Q: How does the starting design, a 69-residue minibinder, sit on its target, the tRNA threonylcarbamoyladenosine biosynthesis protein TsaE from Alphaproteobacteria?

Target: MVLSSSHRCSDLAATGSLAAAVAEHLKIGDVVLLDGPIGAGKTHFVSALAAALGSSDQVTSPTYTIMHYYEASAGQLLHVDAYRLSGIGEYRDLGMDELAPEAITAVEWGERVAGAHPEHLSLRFAFVAGDDDARSVTIKASGSRWQSVVGTTQEAT

Starting binder: QKRRLSPERIARHQLYANVKRLPPELRKRVLRVLERSSPSEIRKITKKLQKAKSDEEVEKAFKEFLKAR

Backbone model:
């Protein structure tokens, strides 16, 4: 199924439905980068993603611990928050060159380390003026893996 | 393929990312205990760390890990 490059998620449940749609395309070795301001829904998206991948683990923000992992029926989900990392060097020092090929990886503040993952799916969350519950989500493909997955504009309800 | 990825290996990467942020004296003690820790002990401490909501809670989790030794 093709993902729209632009989504308007009316609430957290719609953000969760987007996560389930993204999960349908994910395989071991895939990387998803999540960007957007604090409170825009990045960690909630990861929680819904983990559930869609078959995890019953509690998803929590790795701001202070940098990296969490969740066991899922589809494999291991790595959850990284790059906000406190100095850059790609420190990211690689986590062992990501060894780990990312063997897991599904979601990186909050992922633009900071995008150069480590030439093939990735990028989601950018933004607030919607005048609607505190809604979020705008822009999806961009990087690399041939994702080129055919991202297509025409579609709004999530 | 299973030999290349295990929950313990992932957990050790998470642990070492956090251990290097500890005060030096605590860091040395934790590293020494981690070297002798079983796979199940490693996974238990990493799951506890995933509940931490501050640098203080991270440090507390490691101190409790040392006490369980």
């Amino acid at each position: 199924m093709v993902l729209s490059s632009s989504h308007r998620c009316s609430d957290l449940a719609a953000t969760g439905s987007l996560a389930a749609a993204v999960a349908e395309h994910l395989k071991i070795g895939d990387v998803v980068l999540l960007d957007g301001p604090i409170g825009a829904g990045k960690t909630h998206f990861v929680s819904a993603l983990a559930a869609a991948l078959g995890s019953s683990d509690q998803v929590t923000s790795p701001t202070y611990t940098i990296m969490h992992y969740y066991e899922a029926s589809a494999g291991q989900l790595l959850h990284v928050d790059a906000y406190r990392l100095s850059g790609i060097g420190e990211y690689r020092d986590l062992g990501m060159d060894e780990l990312a090929p063997e897991a599904i990886t979601a990186v909050e503040w992922g633009e900071r380390v995008a150069g480590a993952h030439p093939e990735h799916l990028s989601l950018r969350f933004a607030f919607v003026a005048g609607d505190d519950d809604a979020r705008s989500v822009t999806i961009k493909a990087s690399g041939s893996r994702w080129q055919s997955v991202v297509g025409t504009t579609q709004e999530a309800t | 393929q299973k030999r290349r990825l295990s929950p313990e290996r992932i957990a050790r990467h998470q642990l070492y990312a956090n251990v290097k942020r500890l005060p030096p004296e605590l860091r040395k003690r934790v590293l020494r205990v981690l070297e002798r820790s079983s796979p199940s002990e490693i996974r238990k401490i990493t799951k506890k760390l995933q509940k931490a909501k501050s640098d203080e809670e991270v440090e507390k989790a490691f101190k409790e890990f040392l006490k369980a030794r």

A: Every structure and binding effect here is computed, not measured. Binder helix 1 lies across the target strand carrying Met67 and Tyr69 and reaches the target's helical Glu98, Leu99 and Glu102. Helix 3 hydrogen-bonds to that strand, and helix 4 meets target Arg84. Each variant is compared with the parent sequence, the best binder so far.

Q: Helix 1 takes arginine 3 to methionine, serine 6 to valine and proline 7 to alanine. Only the proline reaches the target, grazing its Tyr69, Glu71 and Gln76. What happens?

A: The variant ranks higher and becomes the parent sequence. Met3, Val6 and Ala7 gather around target Gln76, with Met3 also against target Gly75 and Val6 against target Glu102. Together they probably turn an idle stretch into packing surface.

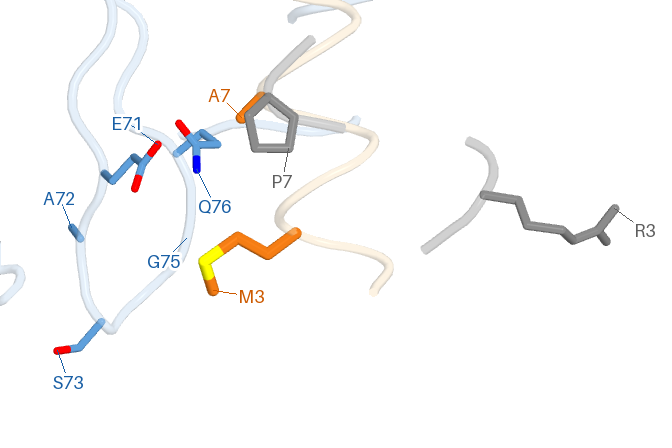
Proline 7 to alanine and arginine 3 to methionine near target Gly75 and Gln76, with old side chains gray, new ones orange and target residues blue. Each close-up shows one of several predicted models, with close polar atoms joined by dashes; a bond that most other predictions lack is treated as absent in the text.

Q: What about alanine 11 to isoleucine, histidine 13 to methionine, arginine 21 to asparagine and lysine 53 to leucine? In order, they meet target Tyr69, Leu99, Glu90 and, faintly, Tyr64.

A: This comes out far behind in the prediction. Ile11 and Met13 keep those partners, but Asn21 gives up a salt bridge and binder Gln14 loses its hydrogen bond to target Met67. Those losses, or crowding at position 11, may be responsible.

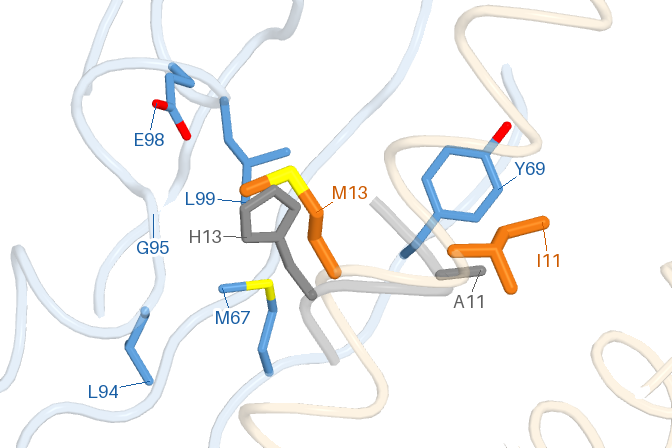
Histidine 13 to methionine and alanine 11 to isoleucine, with target Tyr69, Gly95 and Leu99.

Q: Binder Arg21 and Asp55 pair with target Glu90 and Arg84, while binder Val58 skims target Tyr64 and Thr65. How do arginine 21 to methionine, aspartate 55 to tyrosine and valine 58 to tyrosine fare?

A: They are predicted to diminish binding sharply. All three new side chains lean on target Tyr64, but that packing apparently cannot replace the salt bridges.

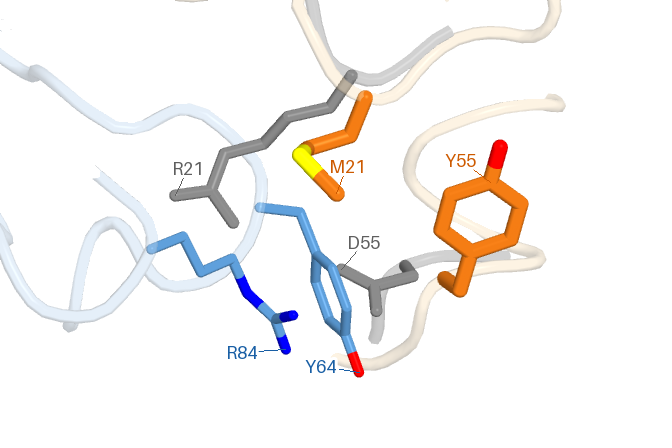
Arginine 21 to methionine and aspartate 55 to tyrosine near target Tyr64 and Arg84, with the old binder overlaid on the new pose.

Q: And valine 6 to serine with alanine 7 to serine, where both rest against target Gln76?

A: The pair ranks lower. Ser7 hydrogen-bonds to target Glu71 and Gln76, but Ser6 makes little contact, and binder Arg43 loses its salt bridge to that glutamate. The new polar bonds seem a poor trade.

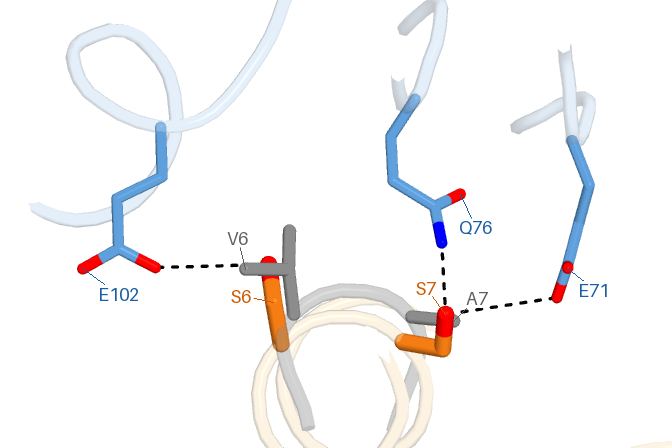
Alanine 7 to serine and valine 6 to serine beside target Glu71, Gln76 and Glu102.

Q: Binder Val6 meets target Gln76 and Glu102, binder Ala11 target Tyr69, and binder Arg43 target Glu71. What follows from valine 6 to leucine, alanine 11 to tyrosine and arginine 43 to aspartate?

A: The edits are predicted to destabilize the complex greatly. The binder sits differently, with Leu6 on target Leu99, Tyr11 on target Thr65 and Met67, and Asp43 unpartnered. A bulky ring and a reversed charge could each upset the original fit.

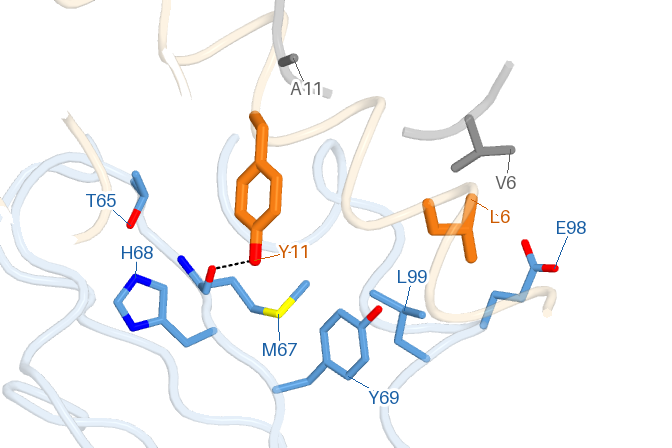
Alanine 11 to tyrosine and valine 6 to leucine near target Thr65, Met67 and Leu99, with the old binder overlaid on the new pose.

Q: Consider methionine 3 to glutamine, alanine 11 to serine, alanine 17 to valine and leucine 49 to phenylalanine. The first two cover target Gly75, Gln76 and Tyr69; the others brush target Leu94, Thr65 and His68.

A: That variant ranks much lower. Val17 and Phe49 add packing and Ser11 hydrogen-bonds to target Tyr69, but binder Thr46 loses its own bond to that tyrosine, and Gln3 hardly engages. The losses plausibly outweigh the gains.

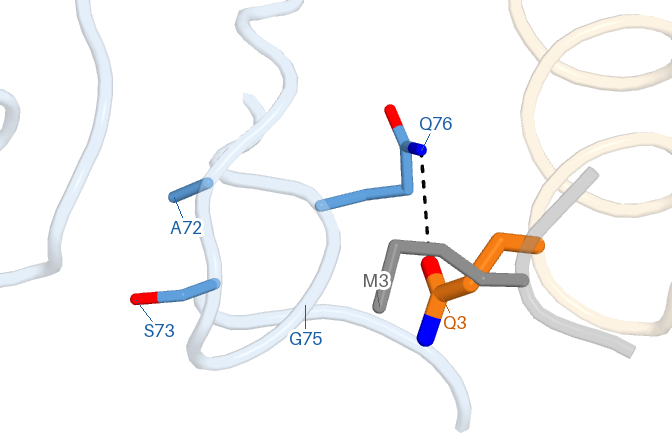
Methionine 3 to glutamine beside target Gly75 and Gln76.

Q: What of alanine 11 to valine, against target Tyr69, with arginine 43 to lysine, at target Glu71?

A: It falls far behind in the prediction. Both contacts survive, but binder Thr46 no longer bonds to target Tyr69, and binder Ala7 leaves target Gln76. Position 11 may have room only for alanine, though no variant changes it alone.

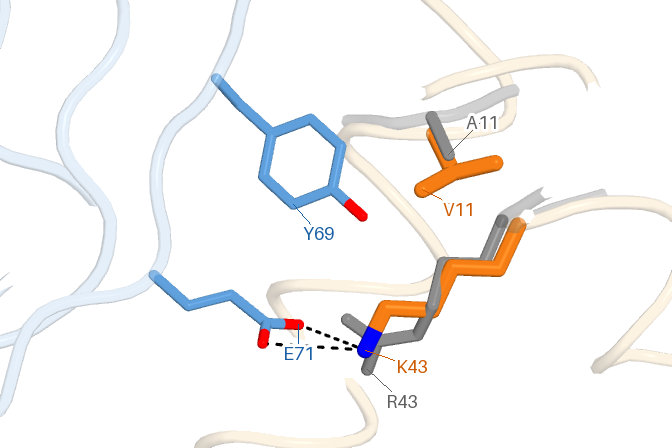
Arginine 43 to lysine and alanine 11 to valine, with target Tyr69 and Glu71.

Q: Next are methionine 3 to serine, arginine 21 to phenylalanine and lysine 47 to tyrosine. The methionine covers target Gly75 and Gln76, the arginine pairs with target Glu90, and the lysine holds target Asp57 and Tyr69.

A: These are predicted to diminish binding. Phe21 lies against target Ile66 and Arg84, but Ser3 scarcely reaches the target and Tyr47 finds no lasting partner. Lost salt bridges and packing are the likely cost.

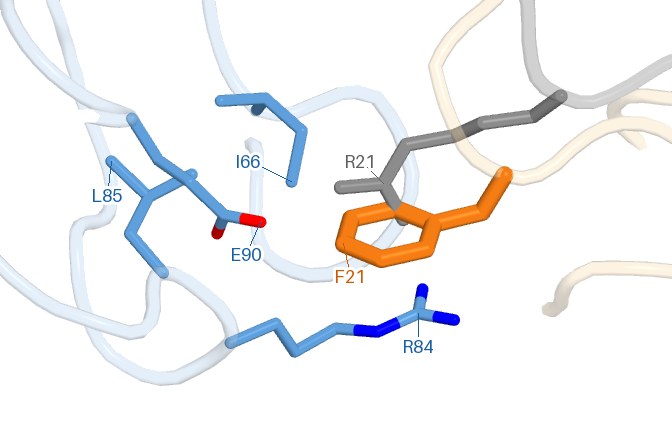
Arginine 21 to phenylalanine among target Ile66, Arg84 and Glu90.

Q: Binder Lys20 grazes target Asp93, while binder Gln50 rests on target His68 and hydrogen-bonds with target Thr60 and Tyr69. What about lysine 20 to tyrosine and glutamine 50 to phenylalanine?

A: The variant ranks far lower. Its placement is too uncertain to assign contacts. Losing glutamine's bond to the target backbone is one possible cause.

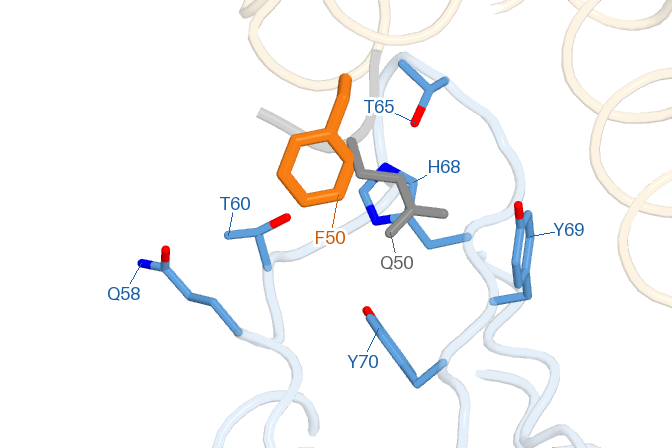
Glutamine 50 to phenylalanine, with target Thr60, His68 and Tyr69.

Q: How about glutamine 14 to leucine and phenylalanine 65 to tyrosine? The glutamine touches target Met67 and bonds to its backbone; the phenylalanine has no steady target partner.

A: This comes out ahead in the prediction, and both edits carry forward. Leu14 nestles against target Met67 and His68, and the backbone of binder Met3 bonds to target Gln76. Binder Tyr65 stays off the interface, so leucine's nonpolar fit is the likelier explanation, though it is not isolated.

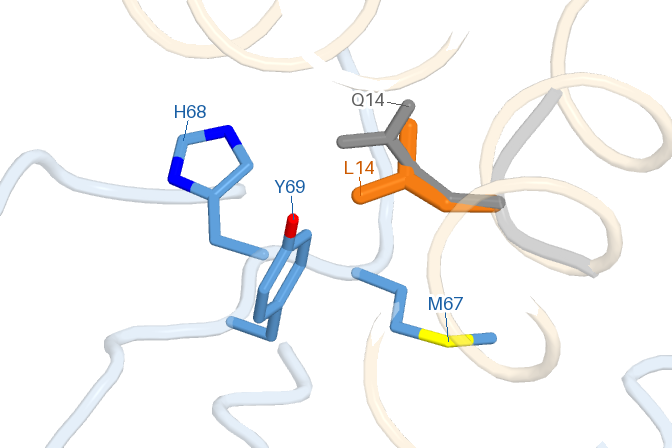
Glutamine 14 to leucine beside target Met67, His68 and Tyr69.

Q: Then methionine 3 to glutamate, leucine 14 to phenylalanine and arginine 21 to phenylalanine? They currently engage target Gly75 and Gln76, target Met67 and His68, and the backbone of target Tyr64, respectively.

A: Together they are predicted to destabilize the complex severely. Glu3 bonds to target Gln76 without methionine's packing, Phe14 extends to target Thr65, and Phe21 trades the backbone bond for contact with target Ile66. Added aromatic surface apparently fails to compensate.

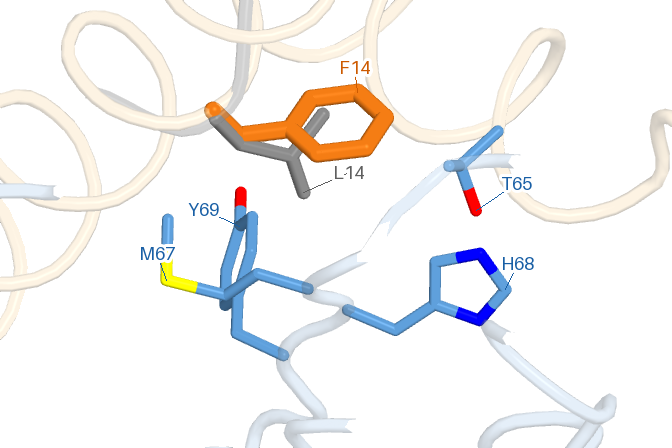
Leucine 14 to phenylalanine near target Thr65, Met67 and His68.

Q: What do glutamate 35 to lysine, off the interface in helix 2, and leucine 49 to methionine, just reaching target Thr65, do?

A: The ranking is essentially unchanged, so the parent sequence stays. Met49 sits more fully against target Thr65 with no evident benefit, and Lys35 remains unengaged.

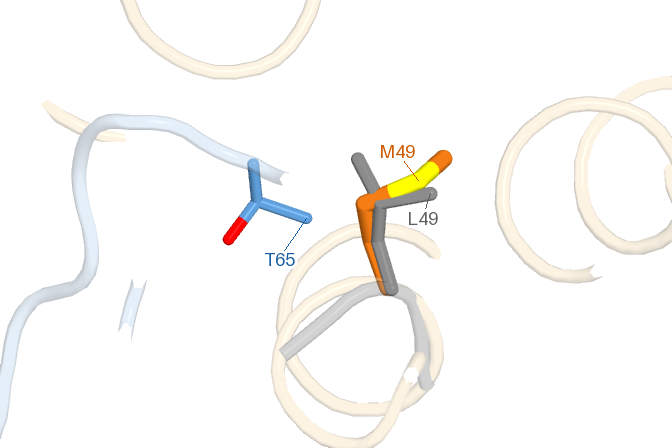
Leucine 49 to methionine beside target Thr65.

Q: Binder Ile10 lies against target Tyr69 and Gln76, and the binder's loop residue Lys53 brushes target Tyr64. What about isoleucine 10 to methionine with lysine 53 to glutamate?

A: It ranks lower. Met10 also reaches target Ala103, and Glu53 remains peripheral, but binder Met3 and Val6 lose contacts with target Gln76. Branched isoleucine may seat this end of the helix better.

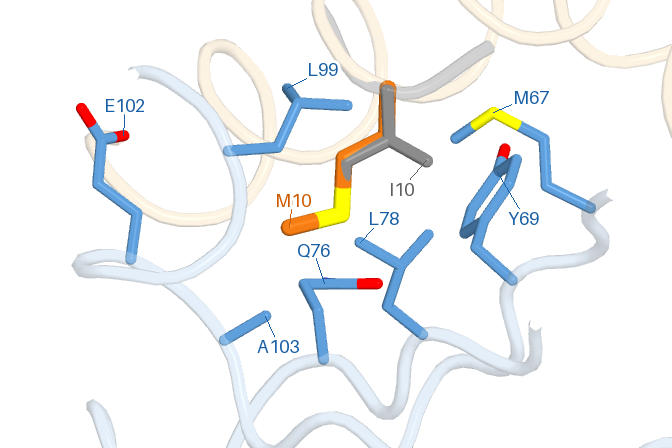
Isoleucine 10 to methionine among target Tyr69, Gln76 and Ala103.

Q: And arginine 9 to glutamine with leucine 14 to valine? The arginine bridges target Glu98 and Glu102 over Leu99; the leucine covers target Met67 and His68.

A: The prediction puts this variant behind. Val14 keeps its partners and adds target Tyr69, whereas Gln9 retains only target Leu99. Removing a positive charge beside the glutamates probably hurts.

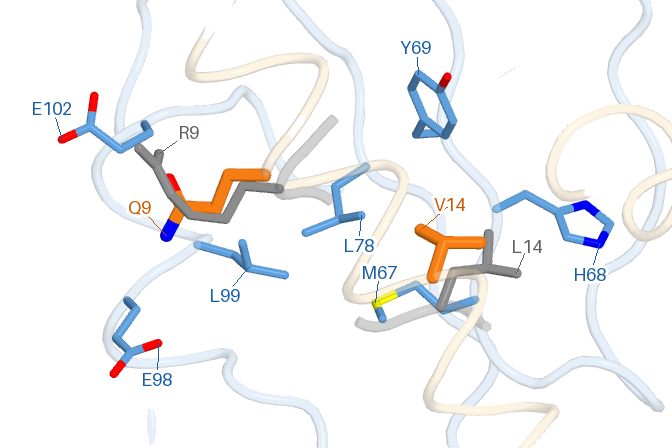
Leucine 14 to valine and arginine 9 to glutamine, with target Met67, Glu98 and Glu102.

Q: Take lysine 2 to arginine, arginine 9 to lysine, serine 54 to glycine and valine 58 to isoleucine. The lysine is free, the arginine pairs with those glutamates, and the serine and valine skim target Tyr64 and Thr65, respectively.

A: The set is predicted to boost binding and joins the parent sequence. Lys9 preserves the salt bridges, Ile58 settles against target Tyr64 and Thr65, and Arg2 and Gly54 make only glancing contact. Extra packing with the charge retained may explain the gain.

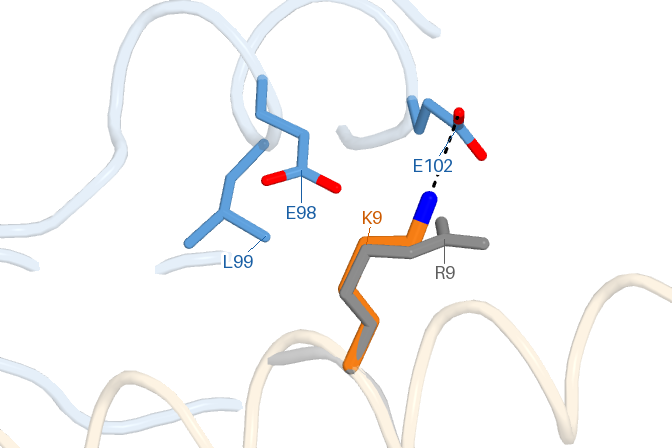
Arginine 9 to lysine beside target Glu98, Leu99 and Glu102.

Q: What of isoleucine 10 to methionine, asparagine 18 to serine, leucine 49 to glutamine and glycine 54 to serine? The isoleucine meets target Tyr69 and Gln76, the asparagine bonds to the backbone of target Thr65, and the others are marginal.

A: This ranks much lower. Met10 spreads to target Glu102 and Ala103, while Gln49 and Ser54 stay marginal. Ser18 seems too short to keep the backbone bond, a plausible part of the drop.

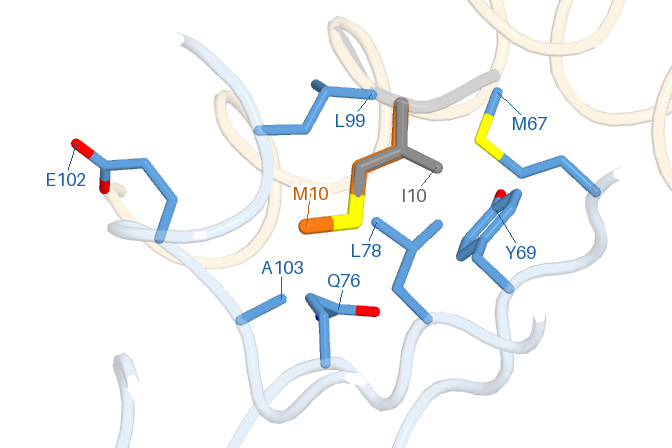
Isoleucine 10 to methionine, with target Tyr69, Gln76, Glu102 and Ala103.

Q: Binder Lys47 and Gln50 both bond to the backbone of target Tyr69, and binder Gly54 grazes target Tyr64. How do lysine 47 to glutamate, glutamine 50 to isoleucine and glycine 54 to arginine fare?

A: They are predicted to diminish binding greatly. Ile50 holds target His68 and Arg54 adds little, but those backbone bonds vanish. Glu47 disengages, perhaps repelled by target Asp57, the lysine's former partner.

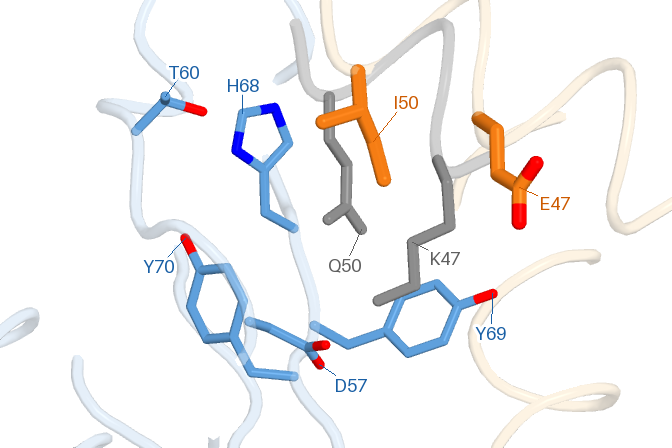
Glutamine 50 to isoleucine and lysine 47 to glutamate near target Asp57, His68 and Tyr69.

Q: And valine 19 to alanine, arginine 27 to glutamate and leucine 49 to methionine? Only the leucine touches the target, lightly, at its Thr65 and His68.

A: The variant comes out about level and is not kept. Ala19 and Glu27 stay off the interface and Met49 only brushes target Thr65, which probably explains the indifference.

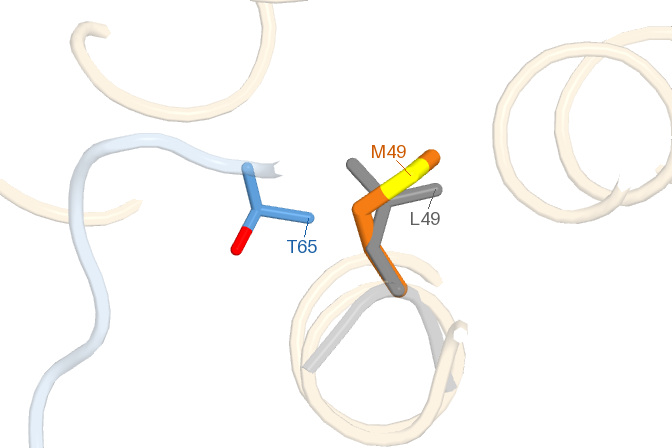
Leucine 49 to methionine near target Thr65.

Q: Which design is best overall?

A: It is the current parent sequence, which ranks far higher than the start and has a confidently predicted interface. It carries the new binder residues Arg2, Met3, Val6, Ala7, Lys9, Leu14, Gly54, Ile58 and Tyr65.

Final binder: QRMRLVAEKIARHLLYANVKRLPPELRKRVLRVLERSSPSEIRKITKKLQKAKGDEEIEKAFKEYLKAR

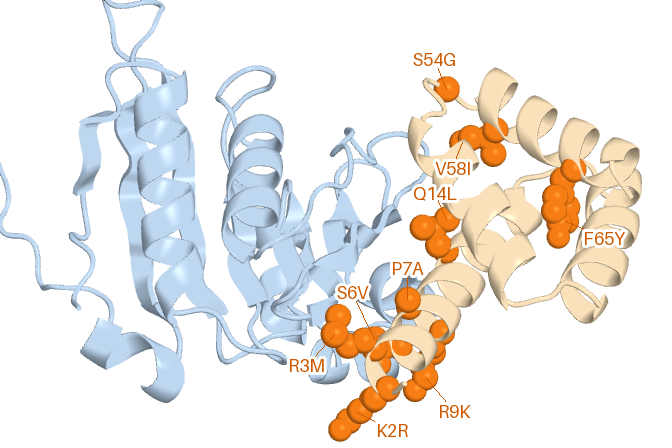
The whole final complex, with the target pale blue, the binder pale orange and side chains that differ from the start as orange spheres.

Q: What does this target want from a binder?

A: The edits come in groups, so individual preferences are inferences. The predictions favor a nonpolar face on helix 1: binder Met3, Val6, Ala7, Ile10, Ala11 and Leu14 over target Met67, His68, Tyr69, Gly75 and Gln76. Binder Ile58 adds packing at target Tyr64 and Thr65.

They also favor keeping the polar anchors. Positive side chains at binder positions 9, 43 and 47 face target Glu98 and Glu102, Glu71, and Asp57, respectively, and binder Asp55 faces target Arg84. Binder Asn18, Lys47 and Gln50 hydrogen-bond to the target's backbone.

They disfavor trading those anchors for bulk, reversing their charges, enlarging binder Ala11 or putting methionine at position 10. Every variant replacing binder Arg21 also ranks lower, although its final placement, near the like charge of target Arg84, does not explain why.